The target was the H/ACA RNA-protein complex protein Gar1 from an unclassified Candidatus Bathyarchaeota archaeon.

Target sequence: MRRSDGFLYPCSITGDNLNRIGRVLHISPSGKAVLKAETVPRIGDTVLNGKGRVVGRVFDILGPVDSPYVEVEVESKRKIVGRLLYVSPKPKNLKRKVKRRKPR

Starting antibody Fv, with heavy (HC) and light (LC) chains each numbered sequentially: VH: QVQLVQSGAEVKKPGASVKVSCKASGYIFIQYALHWVRQAPGQGLEWMGNIEPDDGDTNYAEKFKNRVTMTRDTSISTAYMELSRLRSDDTAVYYCARRYSLGDSAYWGQGTLVTVSS VL: DIVMTQSPLSLPVTPGEPASISCRSSQNLSSKRSSTYIEWYLQKPGQSPQLLIYKISNRASGVPDRFSGSGSGTDFTLKISRVEAEDVGVYYCFQYSEDPDTFGQGTKVEIK

Co-folded model of the target and the binder:
Amino acid sequence: MRRSDGFLYPCSITGDNLNRIGRVLHISPSGKAVLKAETVPRIGDTVLNGKGRVVGRVFDILGPVDSPYVEVEVESKRKIVGRLLYVSPKPKNLKRKVKRRKPR
Amino acid sequence: QVQLVQSGAEVKKPGASVKVSCKASGYIFIQYALHWVRQAPGQGLEWMGNIEPDDGDTNYAEKFKNRVTMTRDTSISTAYMELSRLRSDDTAVYYCARRYSLGDSAYWGQGTLVTVSS
Amino acid sequence: DIVMTQSPLSLPVTPGEPASISCRSSQNLSSKRSSTYIEWYLQKPGQSPQLLIYKISNRASGVPDRFSGSGSGTDFTLKISRVEAEDVGVYYCFQYSEDPDTFGQGTKVEIK
């Protein structure tokens, strides 16, 4: 895959180059996707599926410091439960390729 | 400078099919769904369906489900809407749109007039 | 399907005065354990629709602050605090809280 039309794509729009944050456990009463954090993202981070589709944005981080949960405000609740979710690397400040999920 | 540029106006006879294209630029094509909305002369907006460009999954309004096919070609960042078995009441302007997504704006194509007449 | 019913369907206005458009859903959009996804669009004469308000009350980029949205449950409102001549056109509410997505029938705003 090559860069096109002057845009810099994220390092990869596939799941192997995105920072995995966890698997969706359920939809909360307020309509947010809830997942157990494997990596703690920042509130406001753009959330993607493994194919690079933007599916939501990090709404809140909940629970104990050593066992946090992530709420994601999703574009659609359809087919989201059980899905692995990701955040993209921070390309503006990266000097080198990010090969694993970014810590908080 | 997100842009959605649609194919030109078409005139069709009843019973024919029409395929409208929508070329996207200014954003990463597979990141956002594209929607098709039509508007008959003097009438309101009517949602037809959408396509997920990453895997091609579609959702159609029931009214159109057995006459519409939405596809895309990710290599040229282009979505397509095909409507078959056209009738005169399918005369409308057909829009593609990338709707609001999580703090971003919404973007609409310029519209494509499809006229169905005998 | 969720039916979105707008009122009024025609709204003649005098520039400088306020205007208000109502949109009522056929089902309570707040009671389904989901975020309520309501948008408002303006279609000016001869143009494609443009987004004004998303998620009930948030103005889209570049939209003047004279536009505001509110509501919950079944009742949603778009307000224009002082109508300007450039605000003429047809206003649509739109819901995507429940499949399939649906538009209201439109409210034509025109200068009287």

All structures and effects on binding were predicted computationally rather than measured.

## Candidate 1

The substitution HC Y32W enlarged an aromatic residue in CDR-H1 that rested against target V54. With the starting design as the reference, predicted affinity was roughly maintained. The tryptophan met target L18 instead, and the antibody adopted a different pose. The larger ring brought no clear advantage and was not kept.

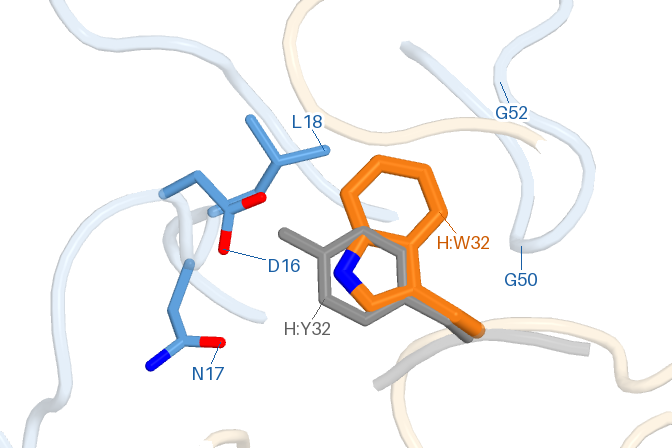
HC Y32W near target D16, N17 and L18, with the old side chain in gray overlaid on the new pose, the new side chain in orange and target residues in blue. In every panel, a dashed line is a polar contact in that particular model; a bond that most other predictions lack is treated as absent in the text.

## Candidate 2

HC S101A removed a CDR-H3 hydroxyl from a residue hydrogen-bonded to target E75. The variant was predicted to bind better and became the reference. Alanine packed against E75 and bonded to it through the backbone, suggesting that the hydroxyl was dispensable. The gain came despite lost contacts between HC I28 and target P10, and between HC L102 and target R57.

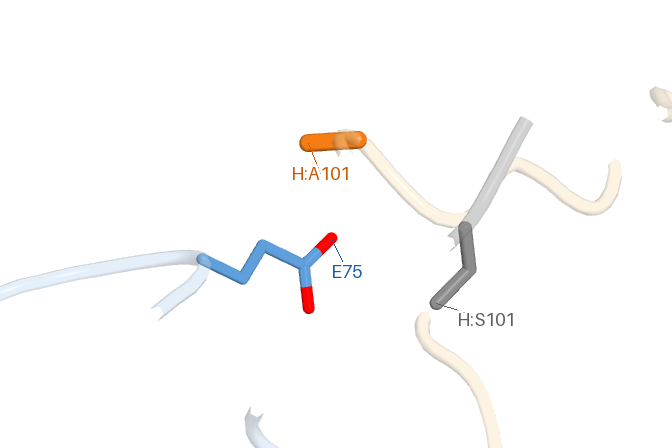
HC S101A beside target E75.

## Candidate 3

LC R33H, R59N and Y96H changed all three light-chain CDRs. R33 had only grazed target K77, and the others had no stable contact. Given these substitutions, the antibody was expected to bind better, and all three were carried forward.

In a shifted pose, LC H33 made a backbone hydrogen bond to target K77, and LC H96 bonded to the backbone of target E75. HC L102 also regained its bond to target R57, while LC N59 stayed out of contact. The added bonds plausibly helped, although no substitution was tested alone.

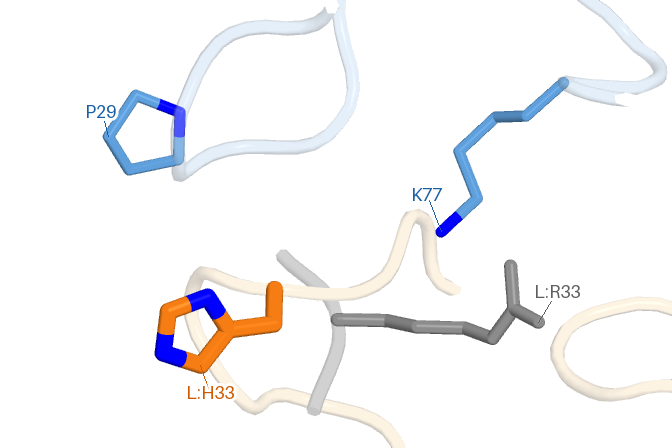
LC R33H with target P29 and K77.

## Candidate 4

HC Q31R was combined with LC H33N and D99Y. Q31 had packed against target V54 and made backbone hydrogen bonds to R53 and V54. H33 had bonded to target K77, and D99 had brushed target R78. Predicted affinity fell sharply relative to the reference, which was retained. The antibody could not be placed reliably, so no contacts were available to explain the loss.

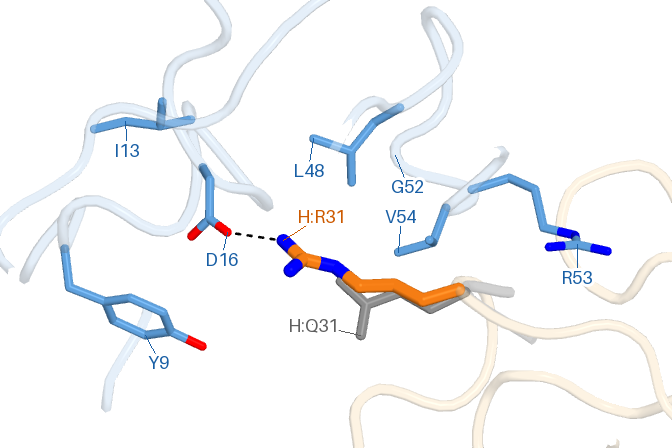
HC Q31R among target D16, L48, G52, R53 and V54.

## Candidate 5

HC Y100F accompanied LC T36I and D99Y. Y100, in CDR-H3, had lain against target V54 and E75 and bonded to the G56 backbone. T36 had no lasting contact, and D99 scarcely reached target R78. The variant was predicted to bind worse and was set aside.

Phenylalanine added packing against target V55 but lost the G56 bond, and neither new LC residue engaged the target. The pose moved, breaking contacts from HC N59 and L102 to target R78 and R57. Any of these losses could have contributed.

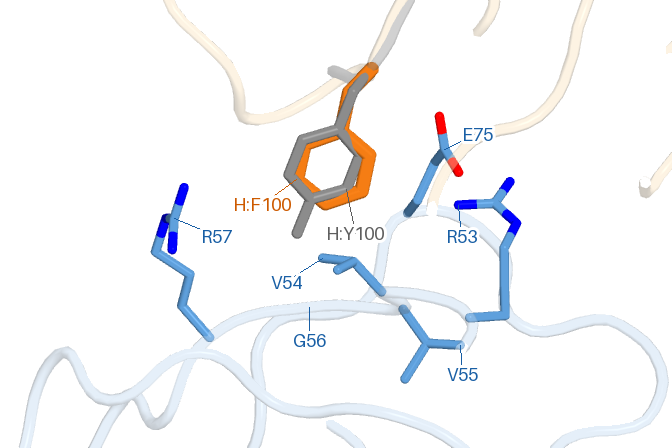
HC Y100F with target V54, V55, G56 and E75.

## Candidate 6

HC Y100F and LC D99Y were next joined by LC Y37F and D101S. Y37, in CDR-L1, had bonded to the backbone of target V74 and packed against E75, whereas D101 had no steady partner. With these four substitutions, the antibody was expected to bind better, and it became the reference.

Both phenylalanines gave up a hydrogen bond but kept their packing. As the pose shifted, HC N59 bonded to target R78, HC L102 reached target V74, and LC K55 packed against target E73. Comparison with candidate 5 pointed to Y37F, D101S or the absence of T36I as the decisive difference.

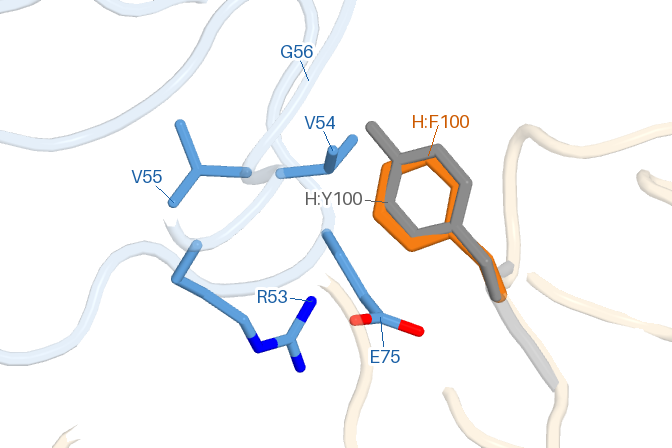
HC Y100F with target V54, V55, G56 and E75, the old binder overlaid on the new pose.

## Candidate 7

HC Y32R and A101L were made with LC S34L and Y99W. Y32 had contacted target V54, and A101 had packed against and bonded to target E75. The two LC residues had only skimmed target K77 and R78. Computed affinity decreased greatly, leaving the reference unchanged. No dependable pose emerged. Crowding by leucine beside E75, or loss of the ring beside V54, offered possible but untested explanations.

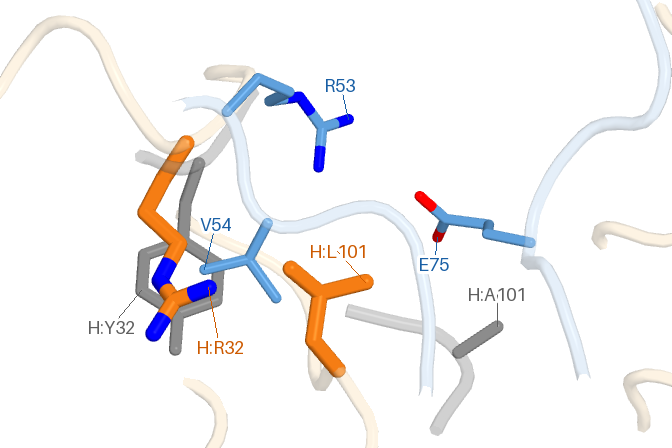
HC A101L and Y32R overlaid on the reference pose near target R53, V54 and E75.

## Candidate 8

HC Q31R was tried with HC G103S and LC S31P. Q31 had held target V54 through packing and a backbone-to-backbone hydrogen bond. G103 had grazed target R57, and S31 had no regular contact. The variant bound better in the prediction and became the reference.

In an adjusted pose, HC R31 preserved the V54 contacts, formed a salt bridge with target D16, packed against L48 and bonded to the G52 backbone. HC D54 also gained a salt bridge to target R53. The other new residues made no steady contact, but could have shaped their loops. Arginine's reach and charge probably contributed, although candidate 4 showed that they did not guarantee a gain.

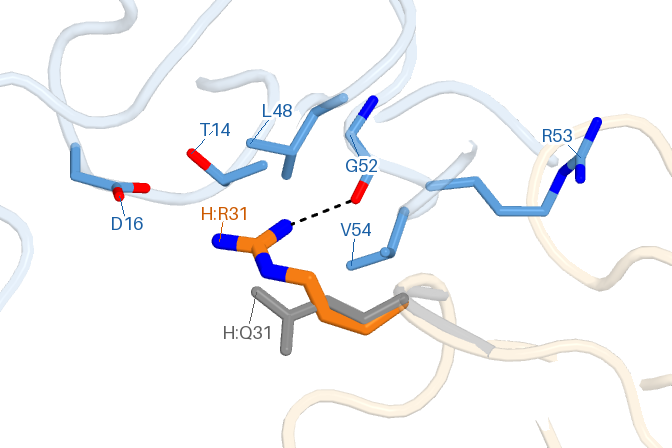
HC Q31R with target D16, L48, G52 and V54.

## Candidate 9

LC K55V replaced a CDR-L2 lysine that packed against target E73 and formed a salt bridge with it. Given valine, the antibody was expected to bind worse, so lysine stayed. The short, neutral side chain lost contact with the target. A new hydrogen bond from LC S35 to E73 apparently could not compensate for the missing charge pair.

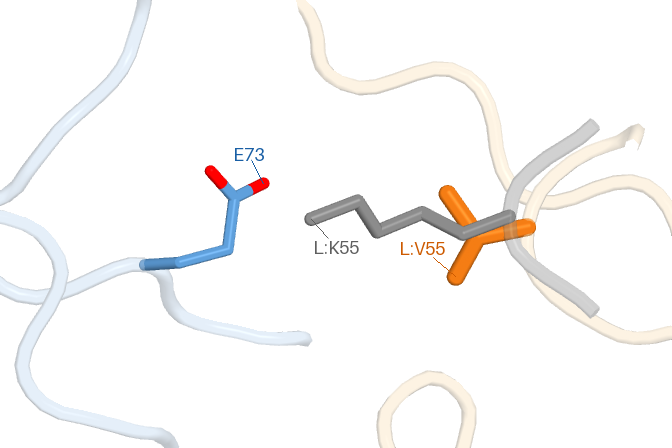
LC K55V beside target E73.

## Candidate 10

HC R31I, Y32K, D54Q and L102Q altered all three heavy-chain CDRs. R31 and D54 had formed salt bridges with target D16 and R53, Y32 had touched target V54, and L102 had lain across target G56, R57 and E73. Modelled affinity dropped far below that of the reference, and the set was discarded. The pose was uncertain, but removing two charge pairs and two packing side chains at once was a plausible cause.

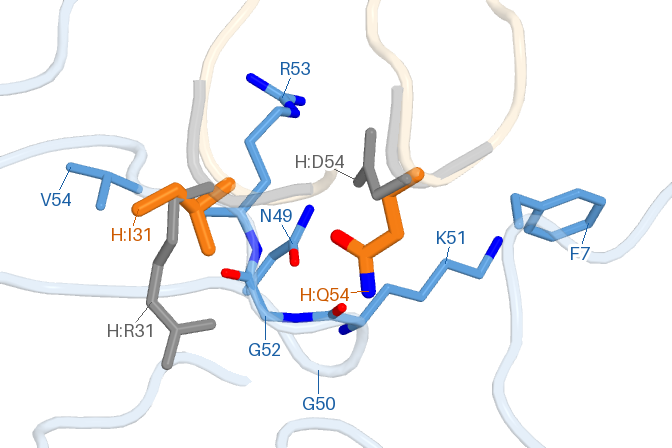
HC R31I and D54Q overlaid on the reference pose near target N49, K51, R53 and V54.

## Candidate 11

HC D57E lengthened a CDR-H2 acid that formed a salt bridge with target K79. The variant was predicted to bind about equally, and the reference stood. Glutamate preserved the bridge, suggesting that the flexible lysine could accommodate either length.

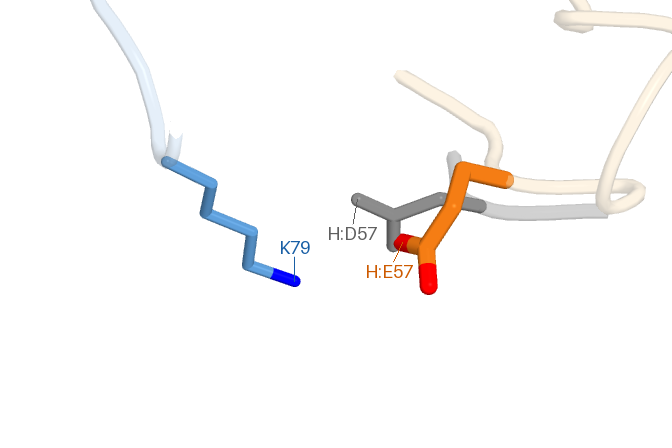
HC D57E beside target K79.

## Candidate 12

HC I30F and F100I came with LC K32Y and F37M. I30 had touched target T14 and G52, and F100 had covered target V54, V55, G56 and E75. K32 had brushed target P29, while F37 had packed against target V74 and E75. With these substitutions, the antibody was expected to bind much worse, and none was kept.

In the shifted pose, HC F30 met target I13, K51 and G52, but HC I100 retained only V54 and E75, and both new LC residues made marginal contact. HC R99 also lost its salt bridge to target E75. Removing the two rings around E75 may have loosened this patch.

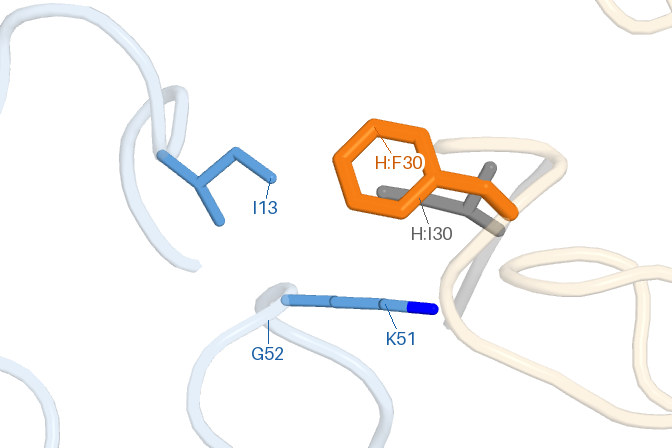
HC I30F with target I13, K51 and G52.

## Candidate 13

HC E52P and F100L were combined with LC S34Q. E52 had formed a salt bridge with target R53, F100 had covered target V54 through G56 and E75, and S34 had made only glancing contacts. Predicted affinity decreased steeply, so the reference remained. Without a reliable pose the cause was unresolved, although proline removed a charge and might have distorted CDR-H2, while leucine lacked the ring's broad face.

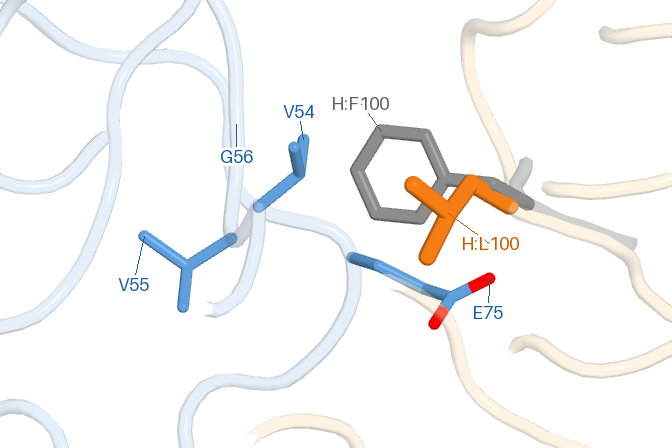
HC F100L overlaid on the reference pose near target V54, V55, G56 and E75.

## Candidate 14

HC Y32D and D57E accompanied LC F37P. The old residues had contacted target V54, K79 and the V74–E75 pair, respectively. The variant was predicted to bind far worse and was not adopted.

HC E57 kept its salt bridge, but HC D32 barely reached target R53, and LC P37 lost contact. The pose shifted, breaking the bridge from HC D54 to R53. Since D57E alone had been tolerated, the loss of one or both aromatic residues was the likelier cause.

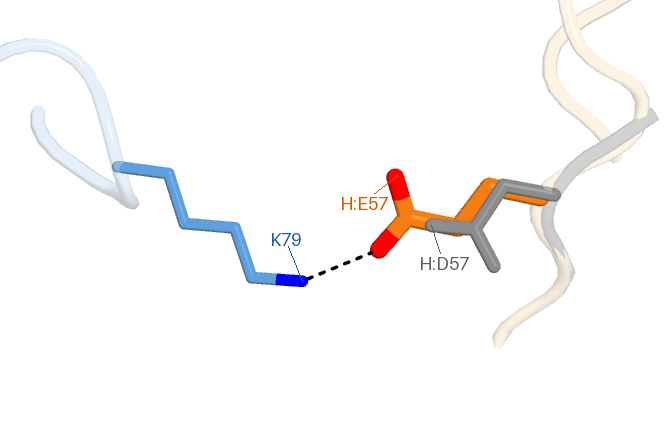
HC D57E beside target K79, the old binder overlaid on the new pose.

## Candidate 15

HC D55L replaced a CDR-H2 aspartate that rested against target K51. Given leucine, the antibody was expected to bind much worse, and aspartate was retained. No trustworthy pose was obtained, and one packing contact hardly explained so large an effect. Aspartate may have supported the loop's shape or complemented the positive charge of this part of the target.

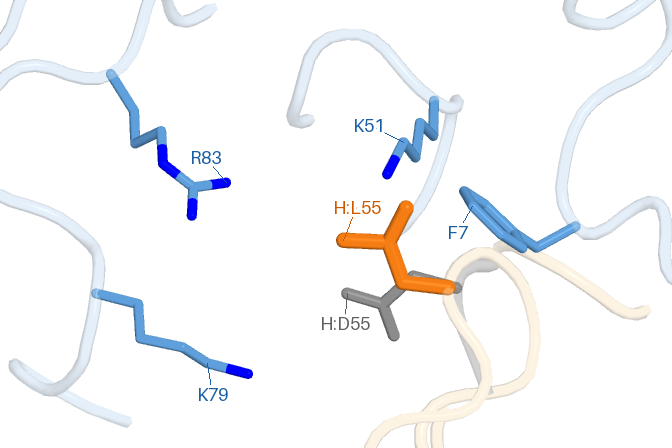
HC D55L overlaid on the reference pose near target F7, K51, K79 and R83.

## Candidate 16

HC F100Y and A101V were made with LC Y99N. F100 had covered target V54 through G56 and E75, A101 had bonded to target E75, and Y99 had leaned on target R78. Computed affinity decreased, and the reference was kept.

Tyrosine restored the hydrogen bond to the G56 backbone but packed less widely. Valine touched E75 without bonding to it, and asparagine lost R78. The bridge from HC R99 to E75 also disappeared, so poorer fit around that glutamate may have contributed.

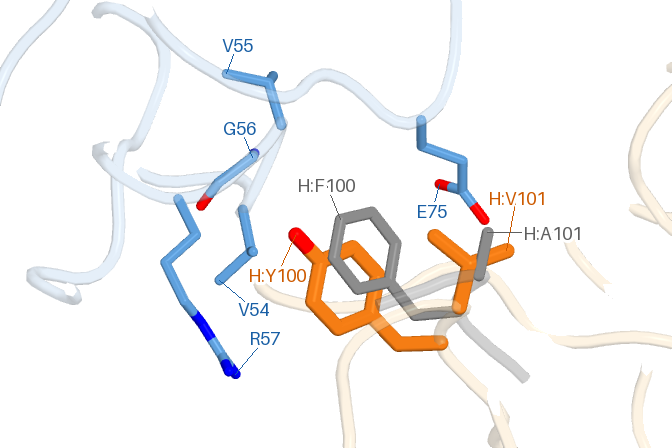
HC F100Y and A101V with target V54, V55, G56 and E75.

## Candidate 17

HC Y32F, E52D and D55E changed residues that had contacted target V54, R53 and K51, respectively. The variant bound far worse in the prediction and was dropped. Each new residue kept its partner, but the pose moved, and HC D54 lost both its packing against K51 and its bridge to R53. Because every charge was preserved, side-chain length within the acidic cluster may have mattered, although Y32F could not be excluded.

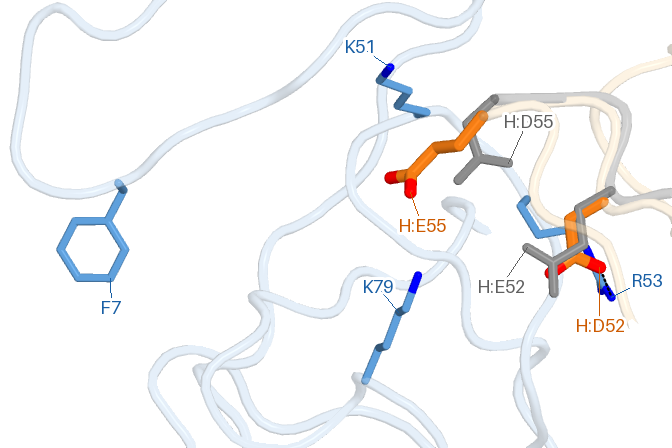
HC D55E and E52D with target K51, R53 and K79.

## Candidate 18

HC R31W and D54W were combined with LC H33S. R31 had engaged target D16, L48, G52 and V54, D54 had contacted target N49, K51 and R53, and H33 had bonded to target P29 and K77. With these substitutions, the antibody was expected to bind much worse, and the reference stood. Its placement was too uncertain to interpret, though exchanging two salt-bridging residues for bulky rings was a plausible cost.

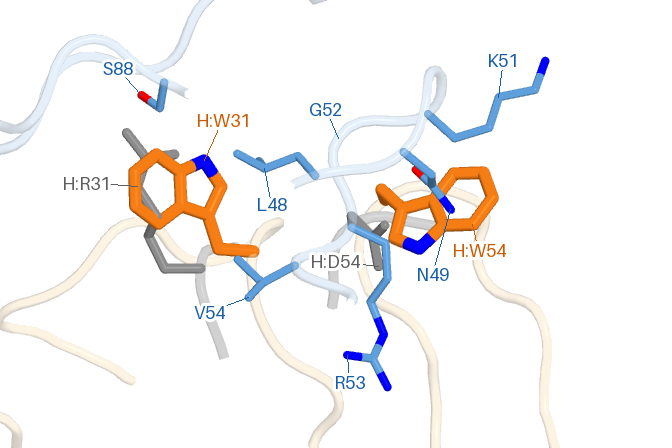
HC R31W and D54W overlaid on the reference pose near target L48, N49, K51, R53 and V54.

## The final design and the target's preferences

Candidate 8 was the best design overall, with a confidently modelled interface and far better predicted binding than the start. It carried HC Q31R, Y100F, S101A and G103S, together with LC S31P, R33H, Y37F, R59N, Y96H, D99Y and D101S.

Final sequence: VH: QVQLVQSGAEVKKPGASVKVSCKASGYIFIRYALHWVRQAPGQGLEWMGNIEPDDGDTNYAEKFKNRVTMTRDTSISTAYMELSRLRSDDTAVYYCARRFALSDSAYWGQGTLVTVSS VL: DIVMTQSPLSLPVTPGEPASISCRSSQNLSPKHSSTFIEWYLQKPGQSPQLLIYKISNNASGVPDRFSGSGSGTDFTLKISRVEAEDVGVYYCFQHSEYPSTFGQGTKVEIK

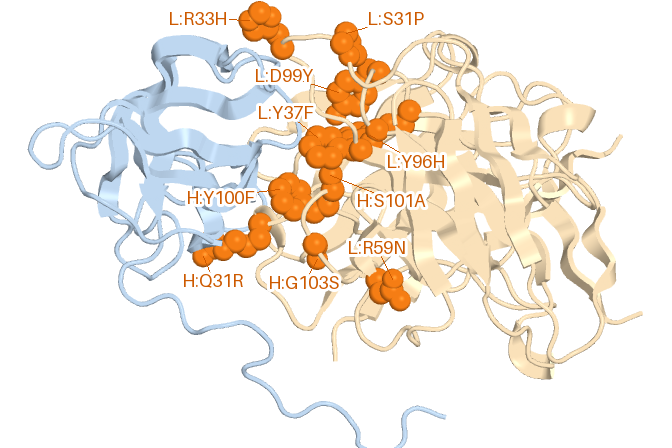
The final complex, with the target in pale blue, the binder in pale orange and side chains that differ from the start as orange spheres.

The predictions favored close packing over target V54 through R57 and E73 through E75. This came from aromatic rings at HC 32, HC 100 and LC 37, a small alanine at HC 101 and leucine at HC 102. Histidines at LC 33 and 96 added contacts with target P29, K77 and E75.

They also favored complementary charges. HC R31, HC R99 and LC K55 paired with target D16, E75 and E73, respectively, while acids at HC 52, 54, 55 and 57 faced target K51, R53 and K79. Either aspartate or glutamate served at HC 57.

The clearest changes to avoid, each tested alone, were the hydrophobic replacements HC D55L and LC K55V. Combined substitutions also argued, less directly, against removing the aromatic rings, enlarging HC 101, or changing the length or charge of the acids beside target K51 and R53.